# Fitting a nanobody to a YokE-like PH domain

The surface this nanobody covers is a stretch of beta sheet, with its bordering loops, on a YokE-like PH domain-containing protein from Actinomycetes. Aromatic and aliphatic side chains lie there beside charged ones.

Target sequence: MGVPGIPPYEVFATDTTLLCFDGRVLEVFGFNDTHRYHVRQEPRLEFDSGRRPRMSIVTGRDYRHTFSYDPHRLDGLRALADLLARSRPEPPSL

Starting nanobody: EVQLVESGGGVVQPGGSLRLSCAASGFTSNTPFDYWYRQAAGIERELIASIIFGGRTRYVDSVKGRFTISRDNSENTMYLQMNSLRAEDTGLYYCAKLDPSSSSGVVTRYTMKYWGQGTLVTVSS

In silico complex, binder last:
């Protein structure tokens, strides 16, 4: 079994949106587009539940890419959020 | 009945090439997510390549630049072109199909709905 929280990790947000993380690059495949984030950009996932649940990829102060997710897939998406947090590069020393 | 059948495996020297095929039958053809896995002796199956919406392809680092996944939509057949083969590529190669509507959304070897029987690739001098 692929173990949640260990790269490579793949999870659908909806039937038409797939998130893939290989330990260095997060790729978000939408129906017509692809967004790529290197771990140096420190991508984070944020979730907004409600009648139309949304999630966002957030980098830096100003970047946000938002799309729908199916609530029953939230546990797998949260595992990805945790994996991304653990995969942040260490700040340079010296 | 739903079936996946791999073919094209064989014995090849390092640096050689092989082309694997995965013929799908009995599908309604509205599940576009197709995967190649491989299994070396004593190791669990590992994903190596996938093809998804619009022909978008993904590869693990160990095969990037050497392997190419493709699909013939008219024949419901997927291919894996393997070039510059190495001894480490030896193993049993499986094609798999996912049905994302029937799963928790996490893609693992355990969430694939359909598997082929495997075709053996041996890379030896």
């Amino acid at each position: 079994m692929g173990v949640p929280g260990i790269p490579p990790y793949e999870v659908f947000a909806t039937d038409t949106t797939l998130l893939c993380f290989d330990g260095r690059v997060l790729e978000v495949f939408g129906f017509n587009d692809t967004h790529r984030y290197h771990v140096r950009q420190e991508p984070r996932l944020e979730f907004d539940s409600g009648r139309r649940p949304r999630m966002s990829i957030v980098t830096g102060r100003d970047y946000r890419h938002t799309f729908s997710y199916d609530p029953h897939r939230l546990d797998g998406l949260r595992a990805l959020a945790d994996l991304l947090a653990r995969s942040r590069p260490e700040p340079p020393s010296l | 009945e739903v079936q996946l059948v791999e073919s094209g495996g064989g014995v090849v020297q390092p640096g050689g090439s092989l082309r694997l095929s995965c013929a799908a039958s009995g599908f309604t053809s509205n599940t576009p997510f197709d995967y190649w896995y491989r299994q070396a002796a004593g190791i669990e199956r590992e994903l190596i390549a996938s093809i998804i919406f619009g022909g978008r392809t993904r590869y693990v680092d160990s095969v990037k630049g050497r392997f190419t996944i493709s699909r013939d939509n008219s024949e419901n057949t997927m291919y894996l072109q393997m070039n510059s083969l190495r001894a480490e590529d030896t193993g049993l190669y499986y094609c798999a199909k996912l049905d994302p509507s029937s799963s928790s959304g996490v893609v693992t070897r355990y969430t694939m709905k359909y598997w082929g029987q495997g075709t053996l690739v041996t890379v030896s001098s």

Residues are numbered sequentially along each chain, not by an antibody scheme. At the start, the binder's CDR2 loop lies over target Leu18 and Phe29, CDR1 and CDR3 meet at target Phe12, and CDR3 runs along the strand from target Tyr9 to Phe12. All structures and binding outcomes here are computed, not measured.

## 1. Ser104 to Gln, Gly105 to Met

Problem: Is this CDR3 pair an improvement or a regression over the starting design?

Solution: A large regression in predicted binding, so the starting design stays. Binder Gly105 forms a backbone hydrogen bond with target Phe12, while Ser104 grazes target His72 and Arg73. The variant has no reliable pose, and neither mutation can be blamed alone.

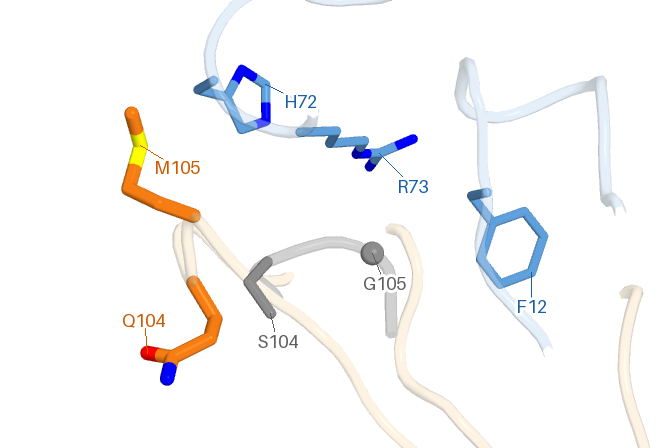
Ser104 to Gln and Gly105 to Met, overlaid on the earlier pose, with old side chains gray, new ones orange, and target Phe12, His72 and Arg73 blue. Here and below, any dashes link polar atoms that lie close in one sampled model; some don't hold up in repeat predictions, and the text doesn't count them.

## 2. Ser104 to Tyr, Val106 to Leu

Problem: Do these larger CDR3 side chains leave binding unchanged?

Solution: No, predicted binding falls sharply, and both are dropped. Binder Val106 rests against target Tyr9 and Val11. Extra bulk may disturb the loop's fit, but the variant cannot be placed with confidence.

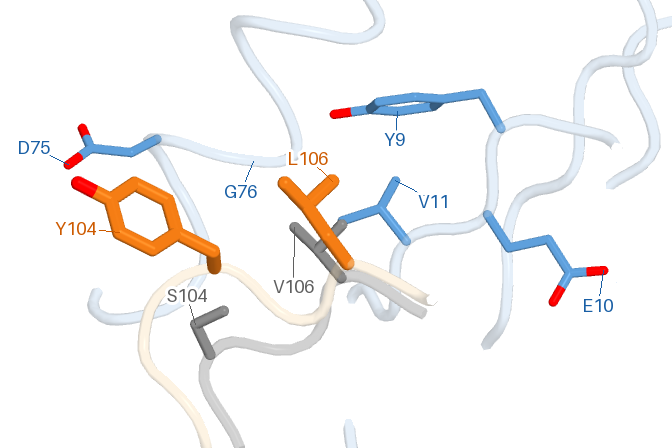
Ser104 to Tyr and Val106 to Leu, with target Tyr9, Val11 and Asp75.

## 3. Phe53 to Trp, Gly54 to Arg

Problem: Is this CDR2 pair an upgrade for binding?

Solution: Yes, it is a predicted upgrade, and both mutations carry forward. Binder Phe53 touches target loop residues Thr16 and Phe31, whereas tryptophan lies on Leu18 and Phe29, a hydrophobic patch that plausibly suits its broader ring. Binder Arg54 only brushes target Phe31 and Asn32, where glycine has no steady contact.

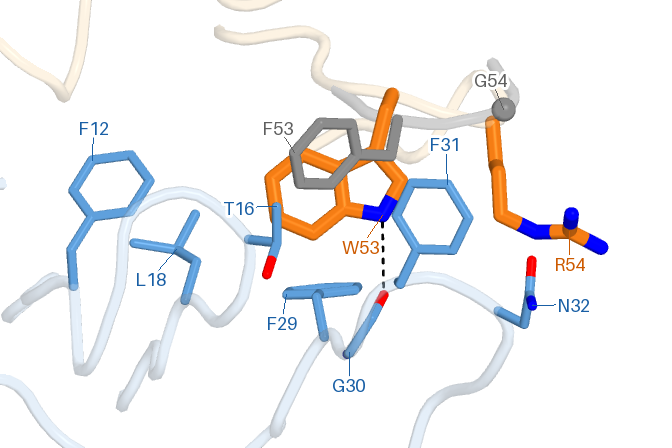
Phe53 to Trp and Gly54 to Arg, with target Thr16, Leu18, Phe29, Phe31 and Asn32.

## 4. Ser101 to Asp

Problem: How would an acid in CDR3 change engagement with the target?

Solution: It greatly weakens modelled engagement and is rejected. Binder Ser101 lightly touches target Asp15 and Arg73. Repulsion from Asp15 might outweigh attraction to Arg73, though there is no dependable pose to check.

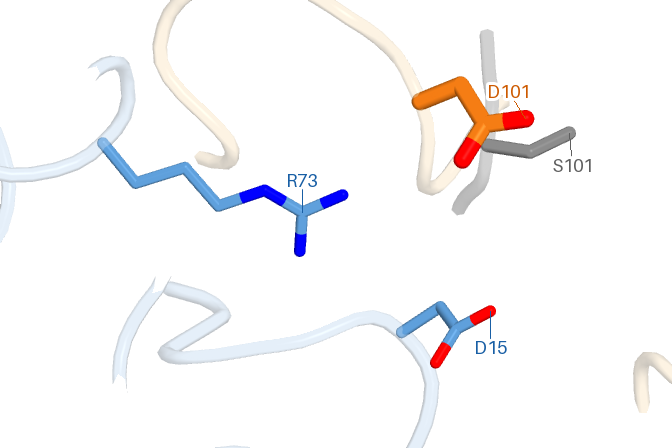
Ser101 to Asp, with target Asp15 and Arg73.

## 5. Phe33 to Tyr, Leu98 to Phe

Problem: Are these CDR1 and CDR3 mutations an improvement or a regression?

Solution: An improvement in predicted binding, and both are kept. Both positions still press against target Phe12, and the tyrosine hydroxyl adds a hydrogen bond to the backbone of target Asp15. Binder Trp53 also gains contact with Phe12, and binder Pro100 with Asp15. A fuller aromatic enclosure of Phe12 may help, though the credit belongs to the pair.

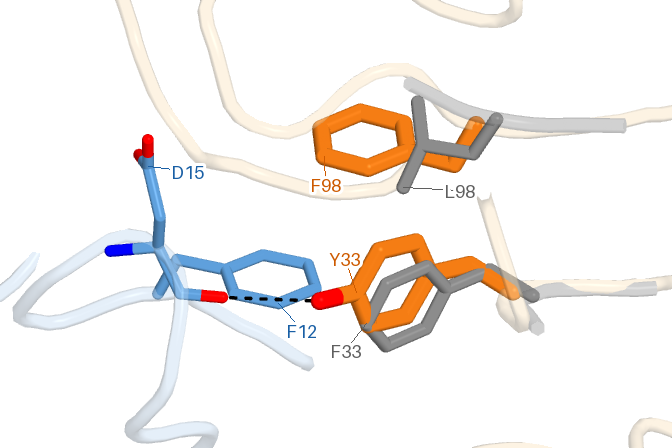
Phe33 to Tyr and Leu98 to Phe, with target Phe12 and Asp15.

## 6. Tyr33 to Lys, Val106 to Ile

Problem: Does binding stay the same with these CDR1 and CDR3 swaps?

Solution: No, computed binding drops steeply, and neither is kept. Lysine forms a salt bridge with target Glu10 and touches Leu18, but gives up Phe12 and Asp15. Isoleucine retains target Tyr9 and trades Val11 for Gly76. Binder Ile52 and Trp53 lose hydrophobic contacts too, suggesting that new charge pairs cannot repay the lost packing.

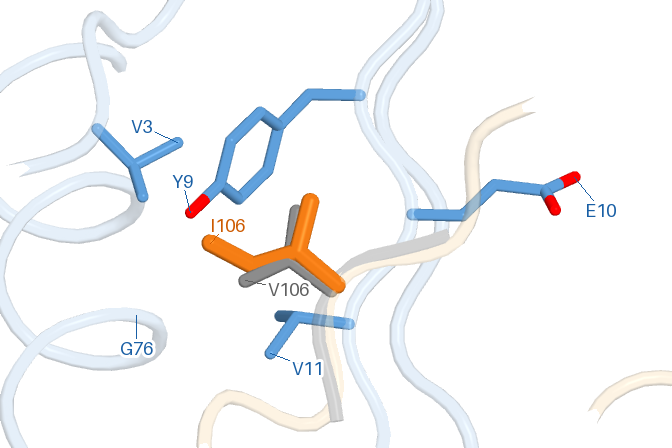
Val106 to Ile, with target Tyr9, Val11 and Gly76.

## 7. Gly105 to Tyr

Problem: Is a ring at this CDR3 position an upgrade?

Solution: No, it is a large predicted downgrade with no trustworthy pose, so glycine stays. The backbone bond to target Phe12 probably requires an approach too close for a bulky side chain.

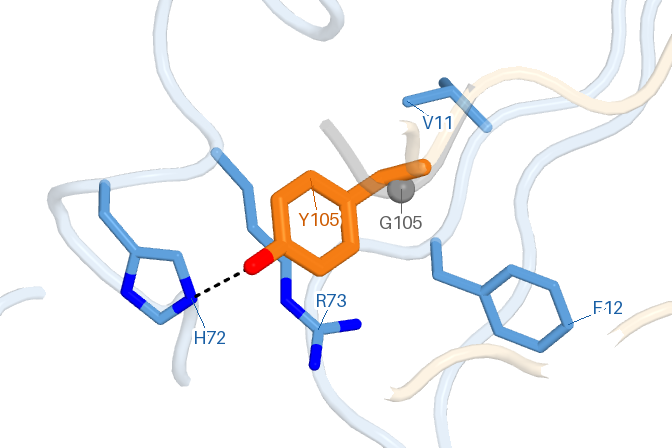
Gly105 to Tyr, with target Val11, Phe12, His72 and Arg73.

## 8. Ser104 to Trp

Problem: How would tryptophan here in CDR3 change engagement?

Solution: It weakens predicted engagement, and serine stays. Serine just reaches target Arg73, while tryptophan leans on Asp75. Covering a carboxylate with a largely nonpolar ring may cost more than the contact earns.

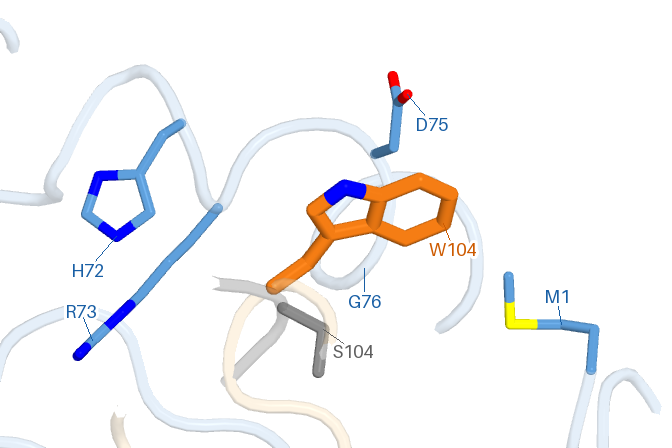
Ser104 to Trp, with target Arg73 and Asp75.

## 9. Tyr35 to Arg

Problem: Does this CDR1 mutation improve on the best design so far, or set it back?

Solution: It improves predicted binding and carries forward. Tyrosine hardly reaches target Glu10, but arginine forms a salt bridge with it, the likely source of the gain. Binder Tyr33 shifts its hydrogen bond from target Asp15 to Glu10 as well, while binder Trp53 loses contact with target Gly30.

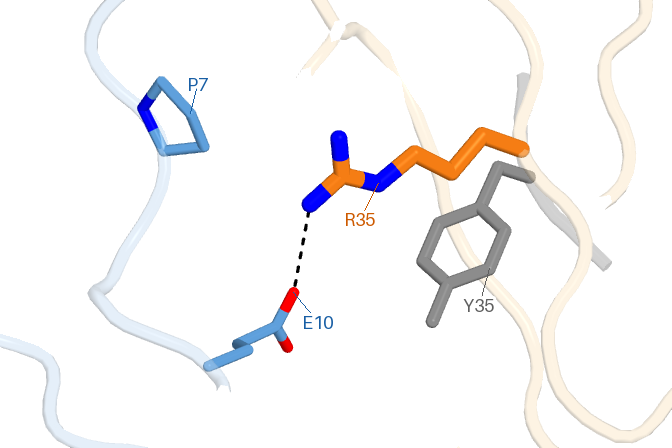
Tyr35 to Arg, with target Pro7 and Glu10.

## 10. Trp53 to Phe

Problem: Does restoring the original CDR2 ring leave binding unchanged?

Solution: No, modelled binding goes down, so tryptophan remains. Both rings now touch target Phe12 and Thr16, but only tryptophan reaches Leu18. That extra reach appears to matter.

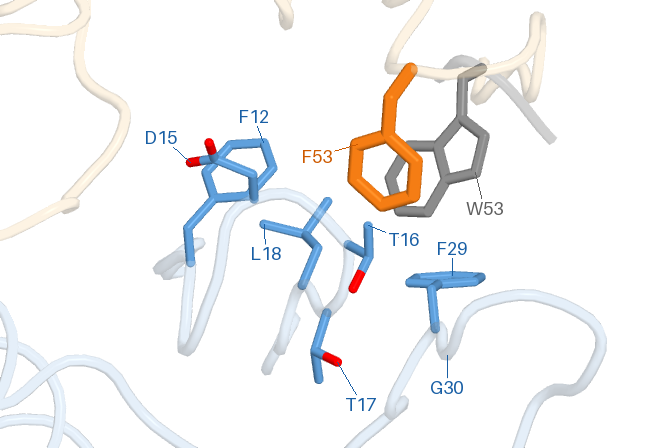
Trp53 to Phe, with target Phe12, Thr16 and Leu18.

## 11. Arg58 to Asn, Thr108 to Val

Problem: Is this CDR2 and CDR3 pair an upgrade?

Solution: No, it is a severe predicted downgrade and is discarded. Binder Arg58 forms salt bridges with target Glu10 and Glu27, while binder Thr108 has no steady partner. The lost charge is the likelier cause, but with paired mutations and no reliable pose, that is an inference.

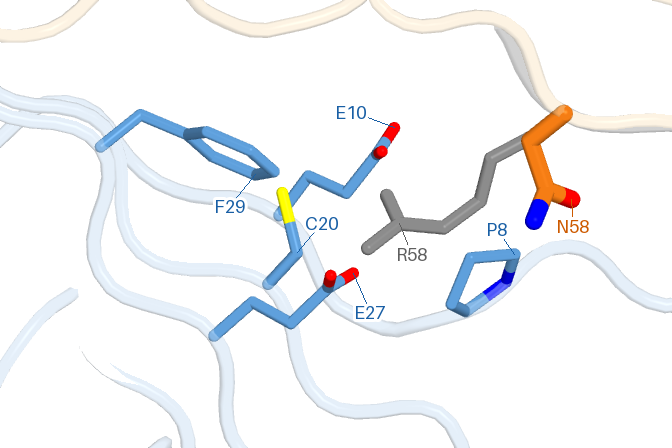
Arg58 to Asn, overlaid on the earlier pose, with target Glu10, Cys20 and Glu27.

## 12. Trp53 to Arg, Arg58 to Asn

Problem: What does moving a positive charge within CDR2 do to engagement?

Solution: Computed engagement becomes far weaker, and neither mutation is kept. Arg53 bonds to the backbone of target Thr16 but lacks tryptophan's packing against Phe12, Thr16 and Leu18. Asn58 merely grazes target Glu10, and the salt bridges at that position are gone. Either loss could contribute.

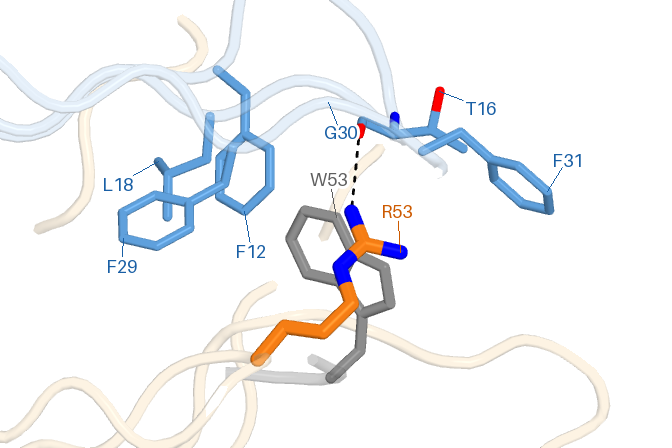
Trp53 to Arg, with target Phe12, Thr16 and Leu18.

## 13. Arg54 to Gly

Problem: Is this CDR2 reversion an improvement or a regression?

Solution: A predicted improvement, and glycine carries forward. By now arginine hydrogen-bonds to target Gly30, Asp33 and Thr34, while glycine makes no lasting contact, so the local contacts do not explain the result. Elsewhere, binder Thr31 gains contacts with target Asp15, Thr16 and Phe31, hinting that glycine lets CDR1 settle differently.

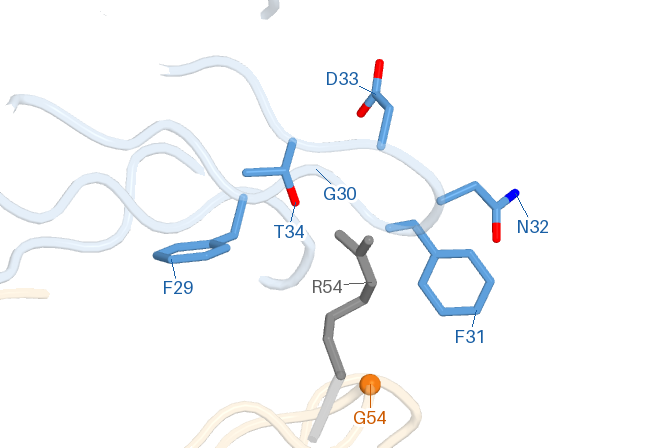
Arg54 to Gly, with target Gly30, Asn32, Asp33 and Thr34.

## 14. Gly105 to Leu

Problem: Does an aliphatic side chain at this CDR3 position leave binding unchanged?

Solution: No, predicted binding plunges, and glycine stays. As with methionine and tyrosine here, no convincing pose emerges, again suggesting crowding where the backbone pairs with target Phe12.

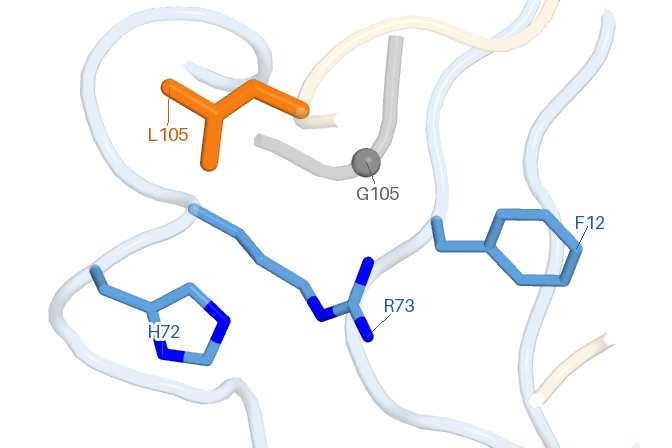
Gly105 to Leu, with target Phe12, His72 and Arg73.

## 15. Arg56 to His

Problem: Is this CDR2 mutation an upgrade over the best design so far?

Solution: No, it is a sideways move in predicted binding, and arginine stays. Both side chains lie against target Phe29, so either flat group seems adequate.

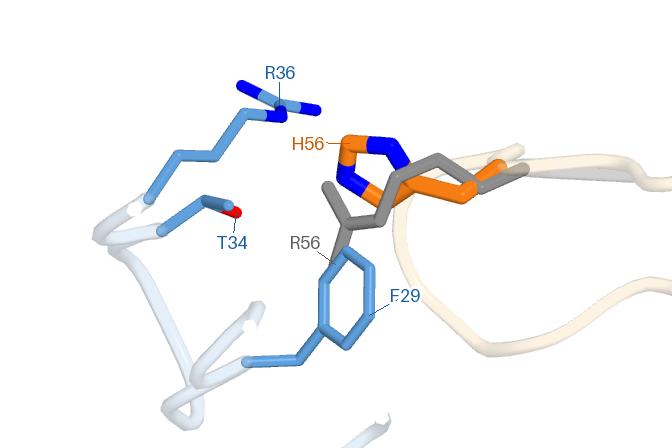
Arg56 to His, with target Phe29, Thr34 and Arg36.

## 16. Val106 to Leu

Problem: How would this CDR3 mutation alone change engagement?

Solution: It weakens modelled engagement, so valine remains. Both residues contact target Tyr9 and Val11, which leaves the difference unexplained. The shorter valine may simply fit this strand-like segment better.

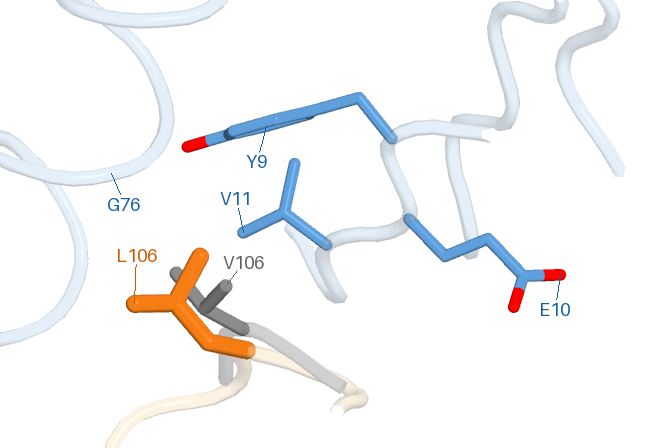
Val106 to Leu, with target Tyr9 and Val11.

## 17. Thr31 to Ser

Problem: Is removing this CDR1 methyl group an improvement or a regression?

Solution: A regression in predicted binding, so threonine stays. It nestles against target Thr16 and Phe31 and bonds to the backbone of Asp15, whereas serine holds no steady contact. The methyl probably supplies packing and helps position the hydrogen bond.

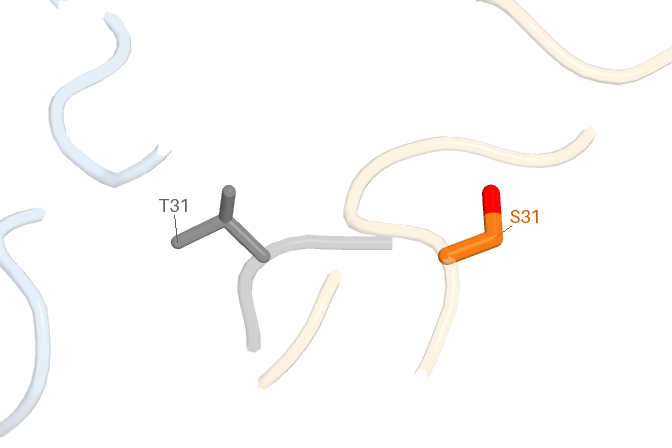
Thr31 to Ser, with the old binder overlaid on the new pose.

## What this target wants

The best design comes from trial 13 and is predicted to bind far better than the start. It carries Phe33 to Tyr, Tyr35 to Arg, Phe53 to Trp and Leu98 to Phe.

Final nanobody: EVQLVESGGGVVQPGGSLRLSCAASGFTSNTPYDRWYRQAAGIERELIASIIWGGRTRYVDSVKGRFTISRDNSENTMYLQMNSLRAEDTGLYYCAKFDPSSSSGVVTRYTMKYWGQGTLVTVSS

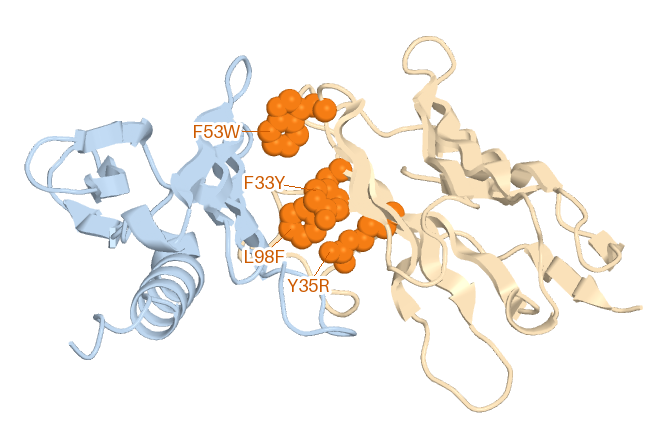
The final complex, with the target pale blue, the binder pale orange and side chains that differ from the start as orange spheres.

The predictions favor rings around target Phe12, supplied by binder Tyr33, Trp53, Phe98 and Pro100, with Ile52 and Trp53 covering target Leu18 and Phe29. Beside that patch they favor positive charge: binder Arg35 and Arg58 pair with target Glu10, and Arg58 also with Glu27. At the rim, binder position 31 prefers threonine to serine, while position 56 accepts arginine or histidine.

They also favor a lean CDR3 edge, where binder Gly105 and Val107 pair with the backbone of target Phe12 and Glu10, with valine between them at 106. The changes to avoid in the binder are added bulk at 104 to 106, aspartate at 101, arginine in place of Gly54, and combinations that give up the aromatic packing or the charge at 58.